User: The target is a DUF4154 domain-containing protein from the Bacteroidota/Chlorobiota group.

Target sequence: MKKYITLTLIGILFSFVAKAQLGDYKSHTVYVYNFTKYIQWPAAYQSGDFVIAVYGTSPITAQLRNATANKTVGSQKIVVKQYKALANIENPHILFIPNPQSANLAAIKQKLQGKSTLIVTEKNGLAKQGSHINFILRDGKWKIEMNNPLVDASGLKVSSQLSRIAIPVR

Starting minibinder: SSEDDAADVAEIKAIVAGYSPENQKDAQFILDQLNAGMSLDQALDLVERMGSPAAETLKRIARIYDS

The predicted pose of the binder on its target:
């Protein structure tokens, strides 16, 4: 009984630490919300809802919903969607790819070729592999890398304020 | 209290009123991060990264806002 209880407590602590490392999306949520304010999409994307999508399951989905509740981009209501399959992606304004789904970046980029979807990732190296923005932890603070050539090629206009805090890649 | 909040808002407005349009945009950017829930420490890091000519005043605004 004591041996199994001790092992259970150690397993719970390990799971809790792992969830905290994978699930602490406060900074990511603040950044993603501010992308809606400091990036301008082409005219074809300026009607209907403003869609922030998450590919797969992530704690960020609920946090984004909370942060964007009753918020707009101009006249566009912000809506948070989840896509669980590549075939279901419908040209969102922002697509966040959680770390566990990072291997899908190439296929997602091919699906969204020619579209103005801001692709946001959180794994080292992905901004050089074709995400527009990638989260990186540096000196205990979350920072963003930005692939400026890709952002420009996608027709996205980034404010000077956002550009100046981003780490340029390529 | 609401009196302290009103004094903080008035102080921020007075500081920003003398800014160029670009420096006003820099101030608004930092305030937007704080309003969205960014920690003061992270916001001060952004002020440093931004390289604004008004960086010291932007840090003061961030501290007033967070207080």
């Amino acid at each position: 009984m004591k041996k199994y209880i001790t092992l259970t407590l150690i397993g719970i602590l390990f799971s809790f630490v792992a969830k905290a490392q994978l699930g602490d999306y406060k900074s990511h949520t603040v950044y993603v919300y501010n992308f809606t304010k400091y990036i301008q999409w082409p005219a074809a994307y300026q009607s209907g809802d403003f869609v922030i999508a998450v590919y797969g399951t992530s704690p960020i989905t609920a946090q984004l919903r909370n942060a964007t509740a009753n918020k707009t981009v101009g006249s566009q209501k912000i809506v948070v969607k989840q896509y669980k399959a590549l075939a279901n992606i419908e040209n969102p304004h922002i697509l966040f790819i959680p770390n566990p789904q990072s291997a899908n970046l190439a296929a997602i980029k091919q699906k969204l070729q020619g579209k103005s979807t801001l692709i946001v990732t959180e794994k080292n190296g992905l901004a050089k592999q074709g995400s527009h923005i990638n989260f990186i932890l540096r000196d205990g603070k979350w920072k963003i890398e930005m692939n400026n050539p890709l952002v420009d090629a996608s027709g996205l206009k980034v404010s000077s304020q956002l550009s100046r805090i981003a780490i340029p890649v390529r | 209290s609401s009196e302290d909040d009103a004094a903080d808002v008035a102080e921020i407005k007075a500081i920003v009123a003398g800014y160029s349009p670009e420096n006003q945009k820099d101030a608004q950017f930092i305030l937007d991060q704080l309003n969205a829930g960014m920690s003061l420490d992270q916001a001060l890091d952004l002020v440093e990264r931004m390289g604004s000519p008004a960086a010291e005043t932007l840090k003061r605004i961030a501290r007033i806002y967070d207080s």

All structures and binding outcomes here are predicted by computation, not measured.

How does the binder change K25Q+D41Q affect the thermodynamic favourability of binding?

Reply: Predicted favourability goes down, so the starting design remains the reference. Binder position 25, in helix 2, only grazes target Gln161 either way. In helix 3, neutral Gln41 loses Asp41's salt bridge to target Lys141. The binder shifts, its Gln42 gaining a hydrogen bond to target Ser27 while its Glu22 loses those to Ser160 and Gln161. Neither mutation can be blamed alone.

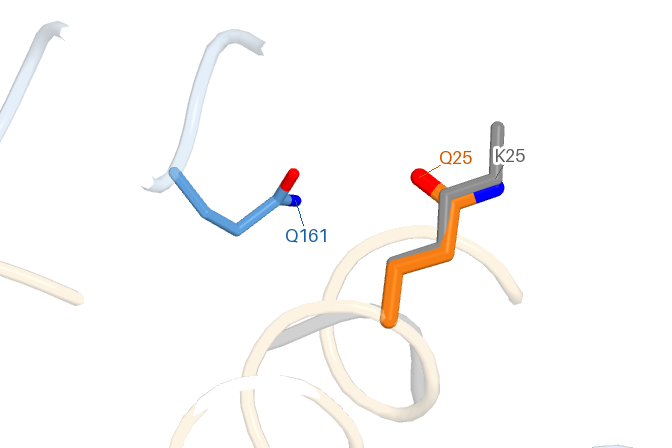
K25Q beside target Gln161, with the old side chain gray, the new one orange and target residues blue. Throughout, dashed lines are the polar contacts of just the one model drawn; the discussion ignores those that don't recur across predictions.

User: If D32W were the only difference from the reference, would binding remain the same?

Reply: No, predicted binding would fall sharply. In binder helix 2, Asp32 forms a salt bridge with target Lys37 and a hydrogen bond with Tyr38. Tryptophan rests against target Tyr33, Asn34 and Tyr38 but makes neither bond, and its bulk apparently cannot compensate.

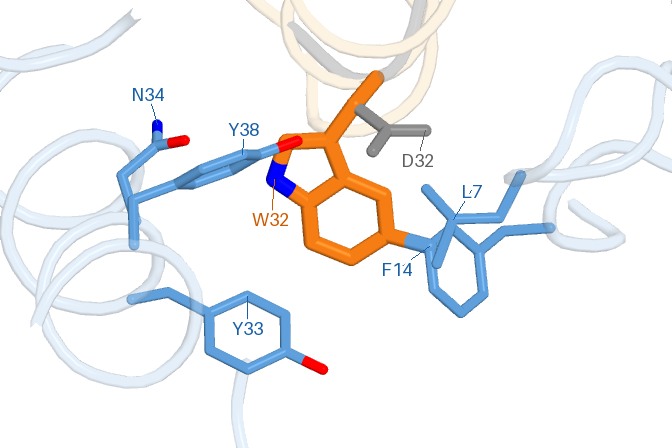
D32W with target residues including Tyr33, Asn34 and Tyr38.

User: Tag E22D+F29L as better, worse or a tie.

Reply: Far worse, with no reliable binding arrangement predicted. Both sit in binder helix 2, where Glu22 bonds to target Ser160, Gln161 and Arg164, and Phe29 nestles among target Tyr38, Gln161, Leu162 and Ile165. Smaller side chains may fall short of these partners, but the new contacts are unknown.

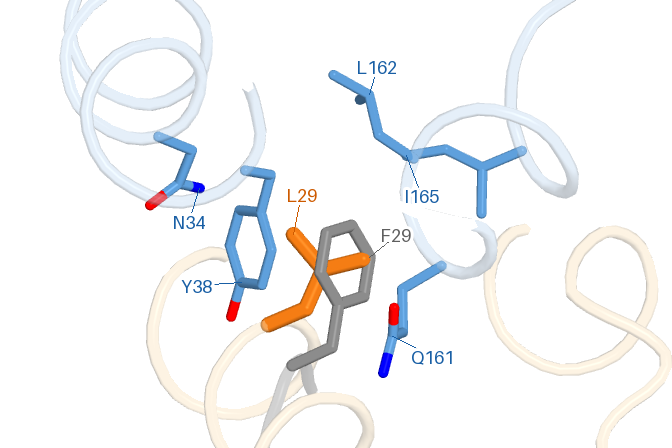
F29L with target Asn34, Tyr38, Gln161, Leu162 and Ile165.

User: Does A36S+M50L tighten or loosen the modelled complex?

Reply: It tightens the modelled complex and becomes the reference. In binder helix 2, Ser36 keeps alanine's contact with target Val30, loses Tyr33 and adds a hydrogen bond to Asn34. In helix 3, Leu50 meets target Gln161, Arg164 and Ile165 just as methionine does. The new bond or leucine's less flexible chain could help; this round cannot separate them.

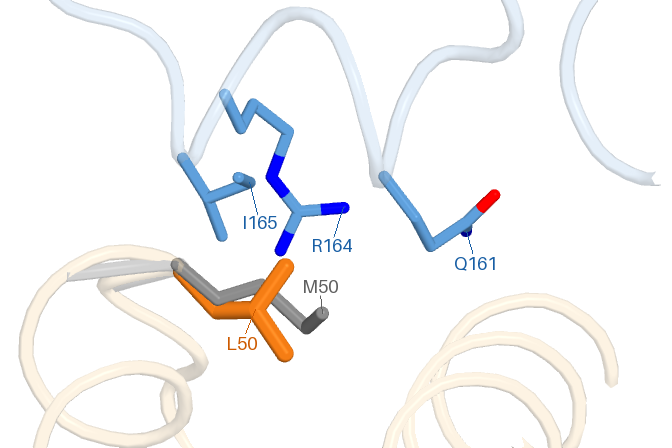
M50L with target Gln161, Arg164 and Ile165.

User: Does L46M reduce the binder's hold on the target?

Reply: No, the predicted hold is about the same, so Leu46 stays in helix 3. Methionine keeps the contact with target Ile165 and also reaches Tyr31, but binder Ser36 loses its hydrogen bond to target Asn34, perhaps offsetting that.

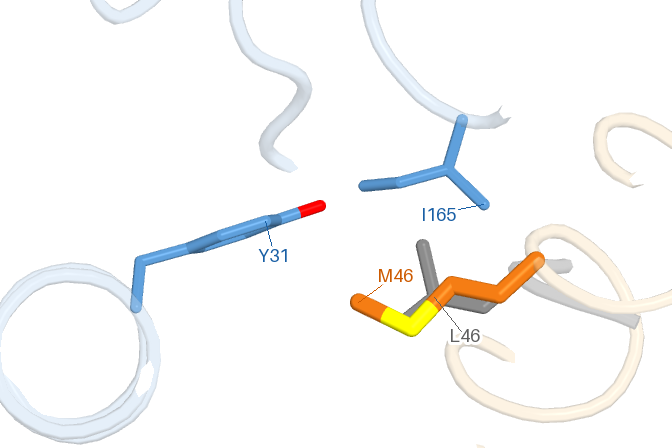
L46M with target Tyr31 and Ile165.

User: What does Q33F do to the favourability of binding?

Reply: It goes up in the prediction, and Phe33 joins the reference. Glutamine at this helix 2 position hydrogen-bonds to target Asn34, whereas phenylalanine lies across Val30, Tyr31 and Asn34. Covering this largely nonpolar patch seems worth more than the bond. Binder Leu46 also gains contact with target Tyr31, and binder Arg49 with target Ile167.

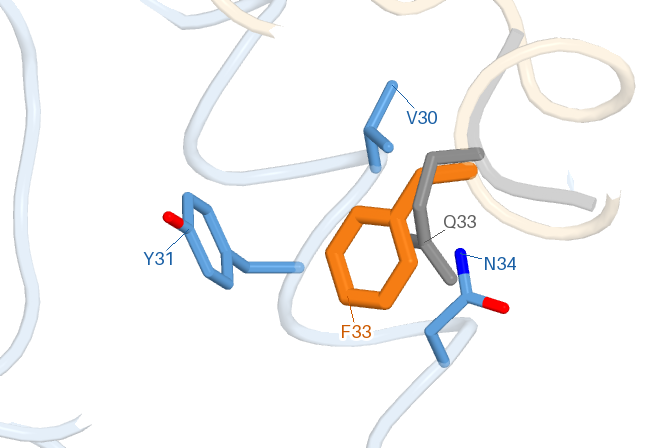
Q33F with target Val30, Tyr31 and Asn34.

User: Would binding stay the same with F33M alone?

Reply: Yes, predicted binding is roughly level, and Phe33 stays. Methionine covers the same target residues, although the binder shifts, parting its Phe29 from target Leu162 and its Leu46 from target Tyr31. The patch appears to reward hydrophobic bulk without requiring a ring.

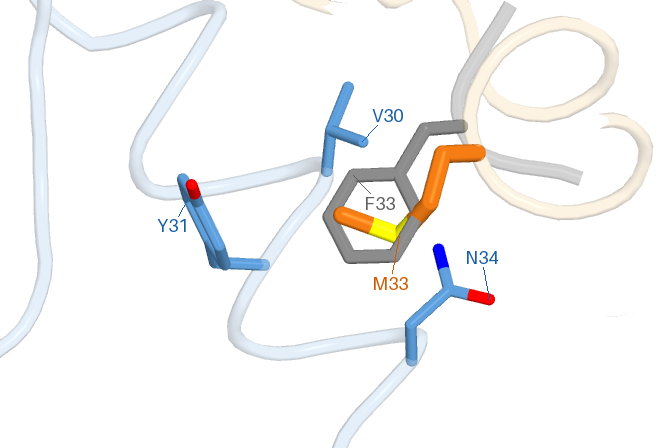
F33M with target Val30, Tyr31 and Asn34.

User: Is A27I+R49Q better, worse or a tie?

Reply: A predicted tie, so neither is kept. Binder position 27, in helix 2, has no lasting target contact either way. In helix 3, Gln49 still touches target Lys143 and Ile165 but loses arginine's contact with Ile167 and hydrogen bond to the Ile165 backbone. Removing a positive charge near target Lys143 may balance those losses.

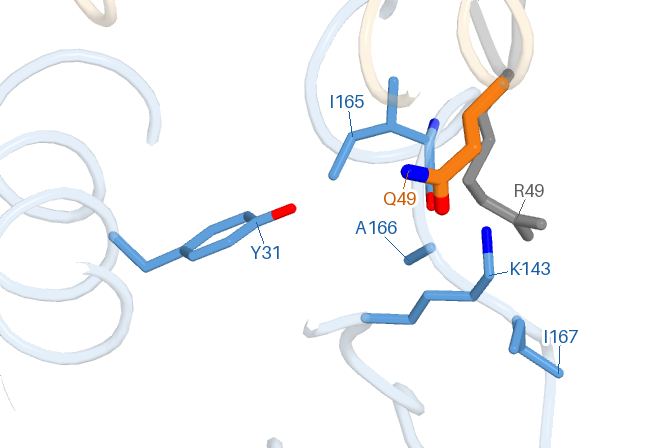
R49Q with target Tyr31, Lys143, Ile165, Ala166 and Ile167.

User: Does D41P make the complex tighter or looser?

Reply: Neither; modelled binding is essentially unchanged, and Asp41 stays. In the current reference this helix 3 residue only brushes target Lys141, as does proline, so there is no longer a salt bridge to lose.

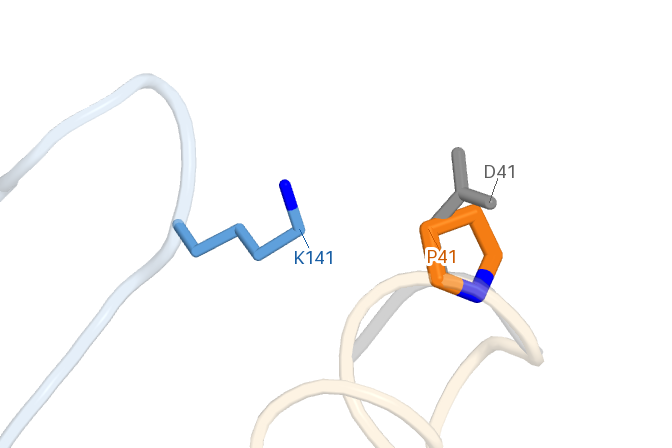
D41P with target Lys141.

User: Does D26E+Q42W weaken the binder's hold?

Reply: Yes, the predicted hold is greatly reduced. In binder helix 2, the longer Glu26 keeps the salt bridge to target Arg164 but loses the hydrogen bond to Gln161. In helix 3, Trp42 trades glutamine's contact with target Lys141 and bond to the Trp142 backbone for a hydrogen bond to Tyr31. Binder Leu46 and Arg49 lose packing too. Either mutation could be responsible.

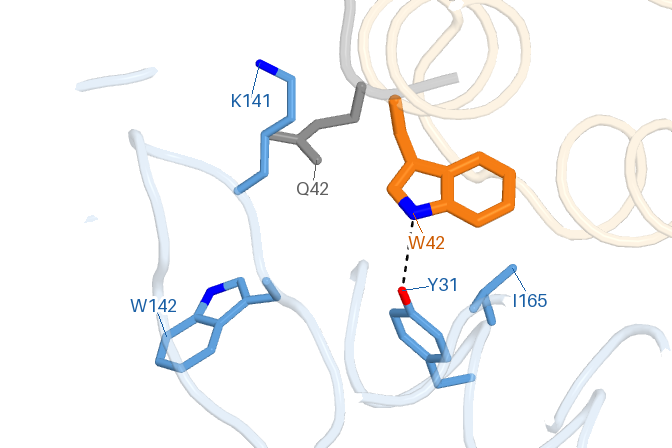
Q42W with target Tyr31, Lys141, Trp142 and Ile165.

User: How does binding favourability respond to S52I?

Reply: Computed favourability drops. Ser52, in a binder loop, skims target Arg164, while isoleucine finds no stable partner. The binder shifts, and its Leu46 and Arg49 lose target Tyr31 and Ile167 respectively. The branched side chain may disturb the loop and act indirectly.

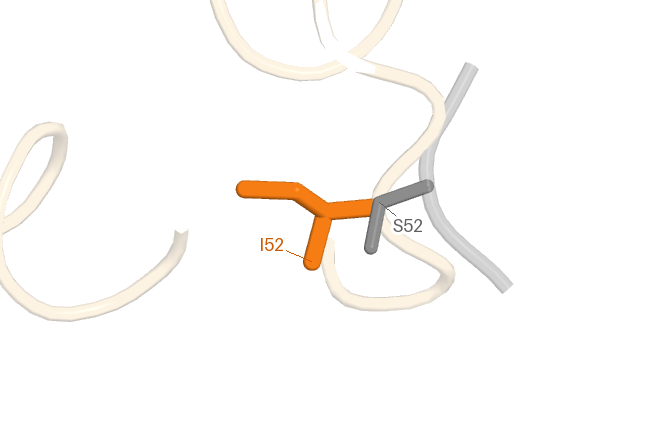
S52I, with no target residue near enough to draw.

User: With only V9K+L31I changed, would binding remain the same?

Reply: Yes, it is expected to be about the same, and the reference stands. Binder positions 9, in helix 1, and 31, in helix 2, make no persistent target contact before or after. Binder Glu22 gains a hydrogen bond to target Gln161 without evident benefit.

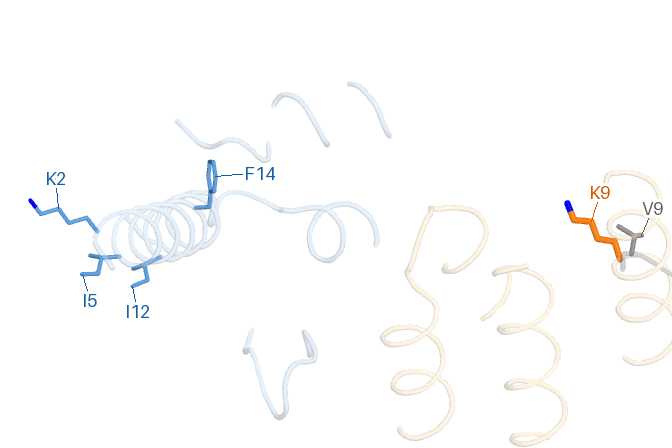
V9K with target Lys2, Ile5, Ile12 and Phe14.

User: Which tag fits D32I+F33N: better, worse or tie?

Reply: Worse, by prediction. In binder helix 2, Ile32 still touches target Tyr38 but cannot make aspartate's bonds to it or Lys37. Asn33 hydrogen-bonds to target Asn34 but gives up phenylalanine's packing. The binder shifts, and its Phe29, Ser36 and Met38 also lose contacts. Both swaps plausibly mismatch their sites, though their shares are unknown.

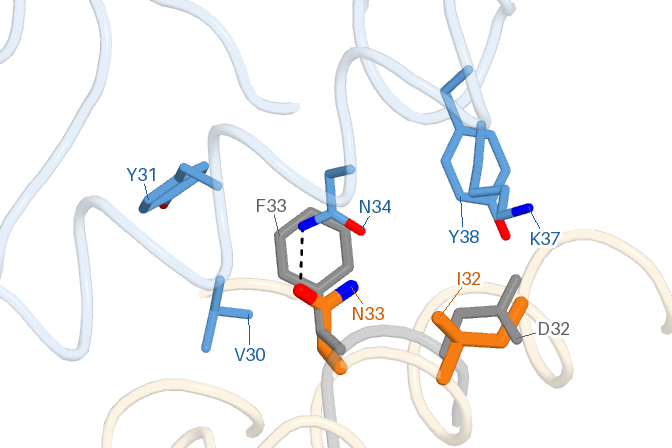
D32I+F33N with target Val30, Tyr31, Asn34, Lys37 and Tyr38.

User: Does D66L tighten or loosen the complex?

Reply: Neither; computed binding is similar despite a shift in the binder's placement, so Asp66 stays. Neither side chain at this helix 4 position consistently touches the target.

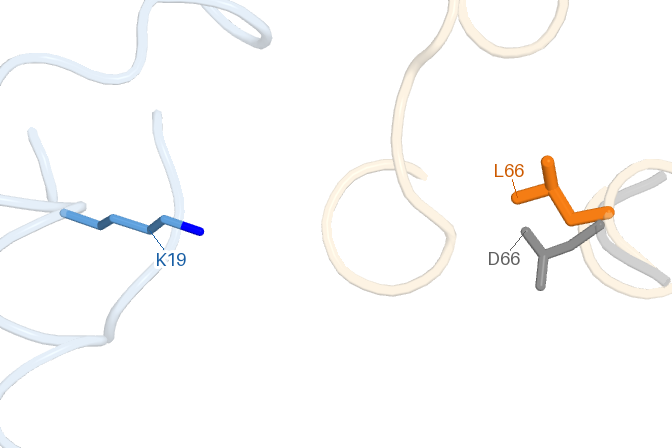
D66L with target Lys19.

User: Does Y19L+A55E lessen the binder's grip?

Reply: No, the predicted grip becomes firmer, and both mutations enter the reference. Binder positions 19, in a loop, and 55, in helix 4, have no lasting target contact in either version, so the contacts do not explain the gain.

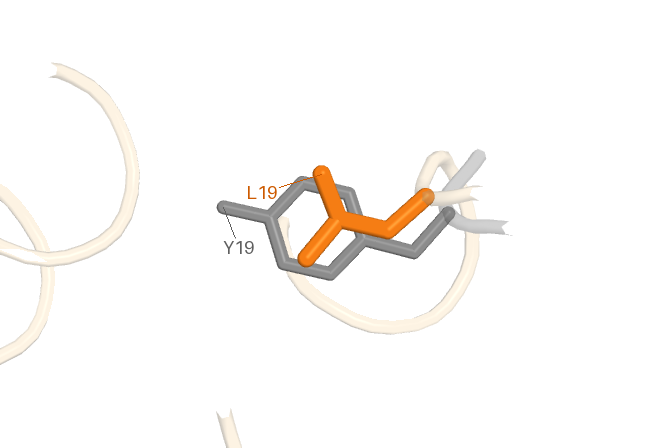
Y19L, with no target residue near enough to draw.

User: How is binding favourability affected by G37V+Q42I?

Reply: It falls steeply in the prediction. Binder loop position 37 grazes target Val30 either way. In helix 3, Ile42 merely brushes target Ser27, losing glutamine's contact with Lys141 and bond to the Trp142 backbone. Binder Leu46 and Arg49 lose packing as well. This echoes the Trp42 variant and suggests Gln42 matters, although replacing a loop glycine could also strain the binder.

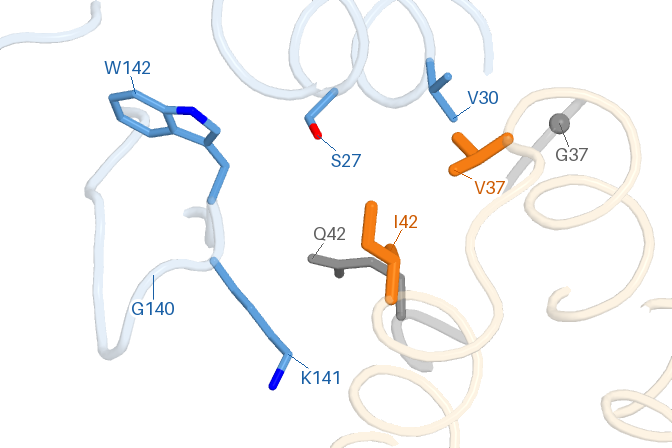
G37V+Q42I with target Ser27, Val30, Gly140, Lys141 and Trp142.

User: Would T57Q alone leave binding the same?

Reply: Yes, predicted binding is about equal, and Thr57 stays. Neither polar side chain at this helix 4 position steadily engages the target.

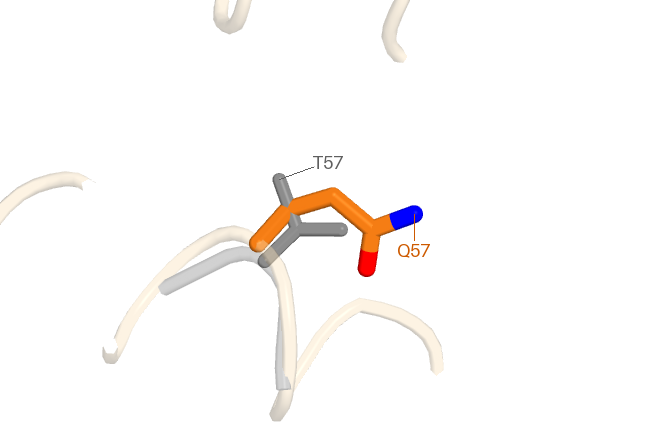
T57Q, with no target residue near enough to draw.

User: Which design is best overall, and what does this target want from a binder?

Reply: The best carries Y19L+Q33F+A36S+M50L+A55E. It is predicted to bind far better than the start, with a confidently modelled interface.

Its sequence: SSEDDAADVAEIKAIVAGLSPENQKDAQFILDFLNSGMSLDQALDLVERLGSPAEETLKRIARIYDS

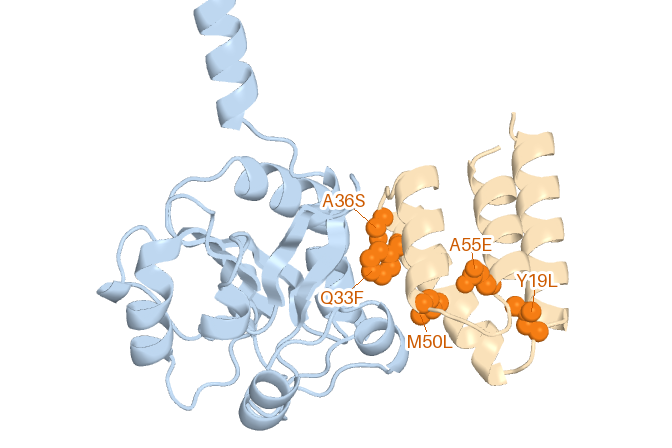
The whole final complex, with the target pale blue, the binder pale orange and side chains that differ from the start as orange spheres.

The predictions favor a hydrophobic centre built on binder helices 2 and 3. Binder Phe29, Leu46 and Leu50 gather around target Ile165, while binder Met38 and a large nonpolar residue at 33, phenylalanine or methionine, cover target Val30 and Tyr31.

Around that centre, they favor binder acids facing target bases: Asp26 with Arg164, Asp32 with Lys37 and Asp45 with Lys143. Only Asp32 is tested alone. Neutral polar binder residues add hydrogen bonds, Ser36 to target Asn34 and Gln42 to the target's Trp142 backbone. Binder positions 41 and 49 tolerate the replacements tried, and Leu19 with Glu55 helps for reasons the contacts leave open.

The predictions argue against hydrophobic replacements for binder Asp32 and against isoleucine at 52. On the weaker evidence of paired mutations, they also discourage shrinking Phe29, lengthening Asp26 or putting a bulky nonpolar residue in place of Gln42.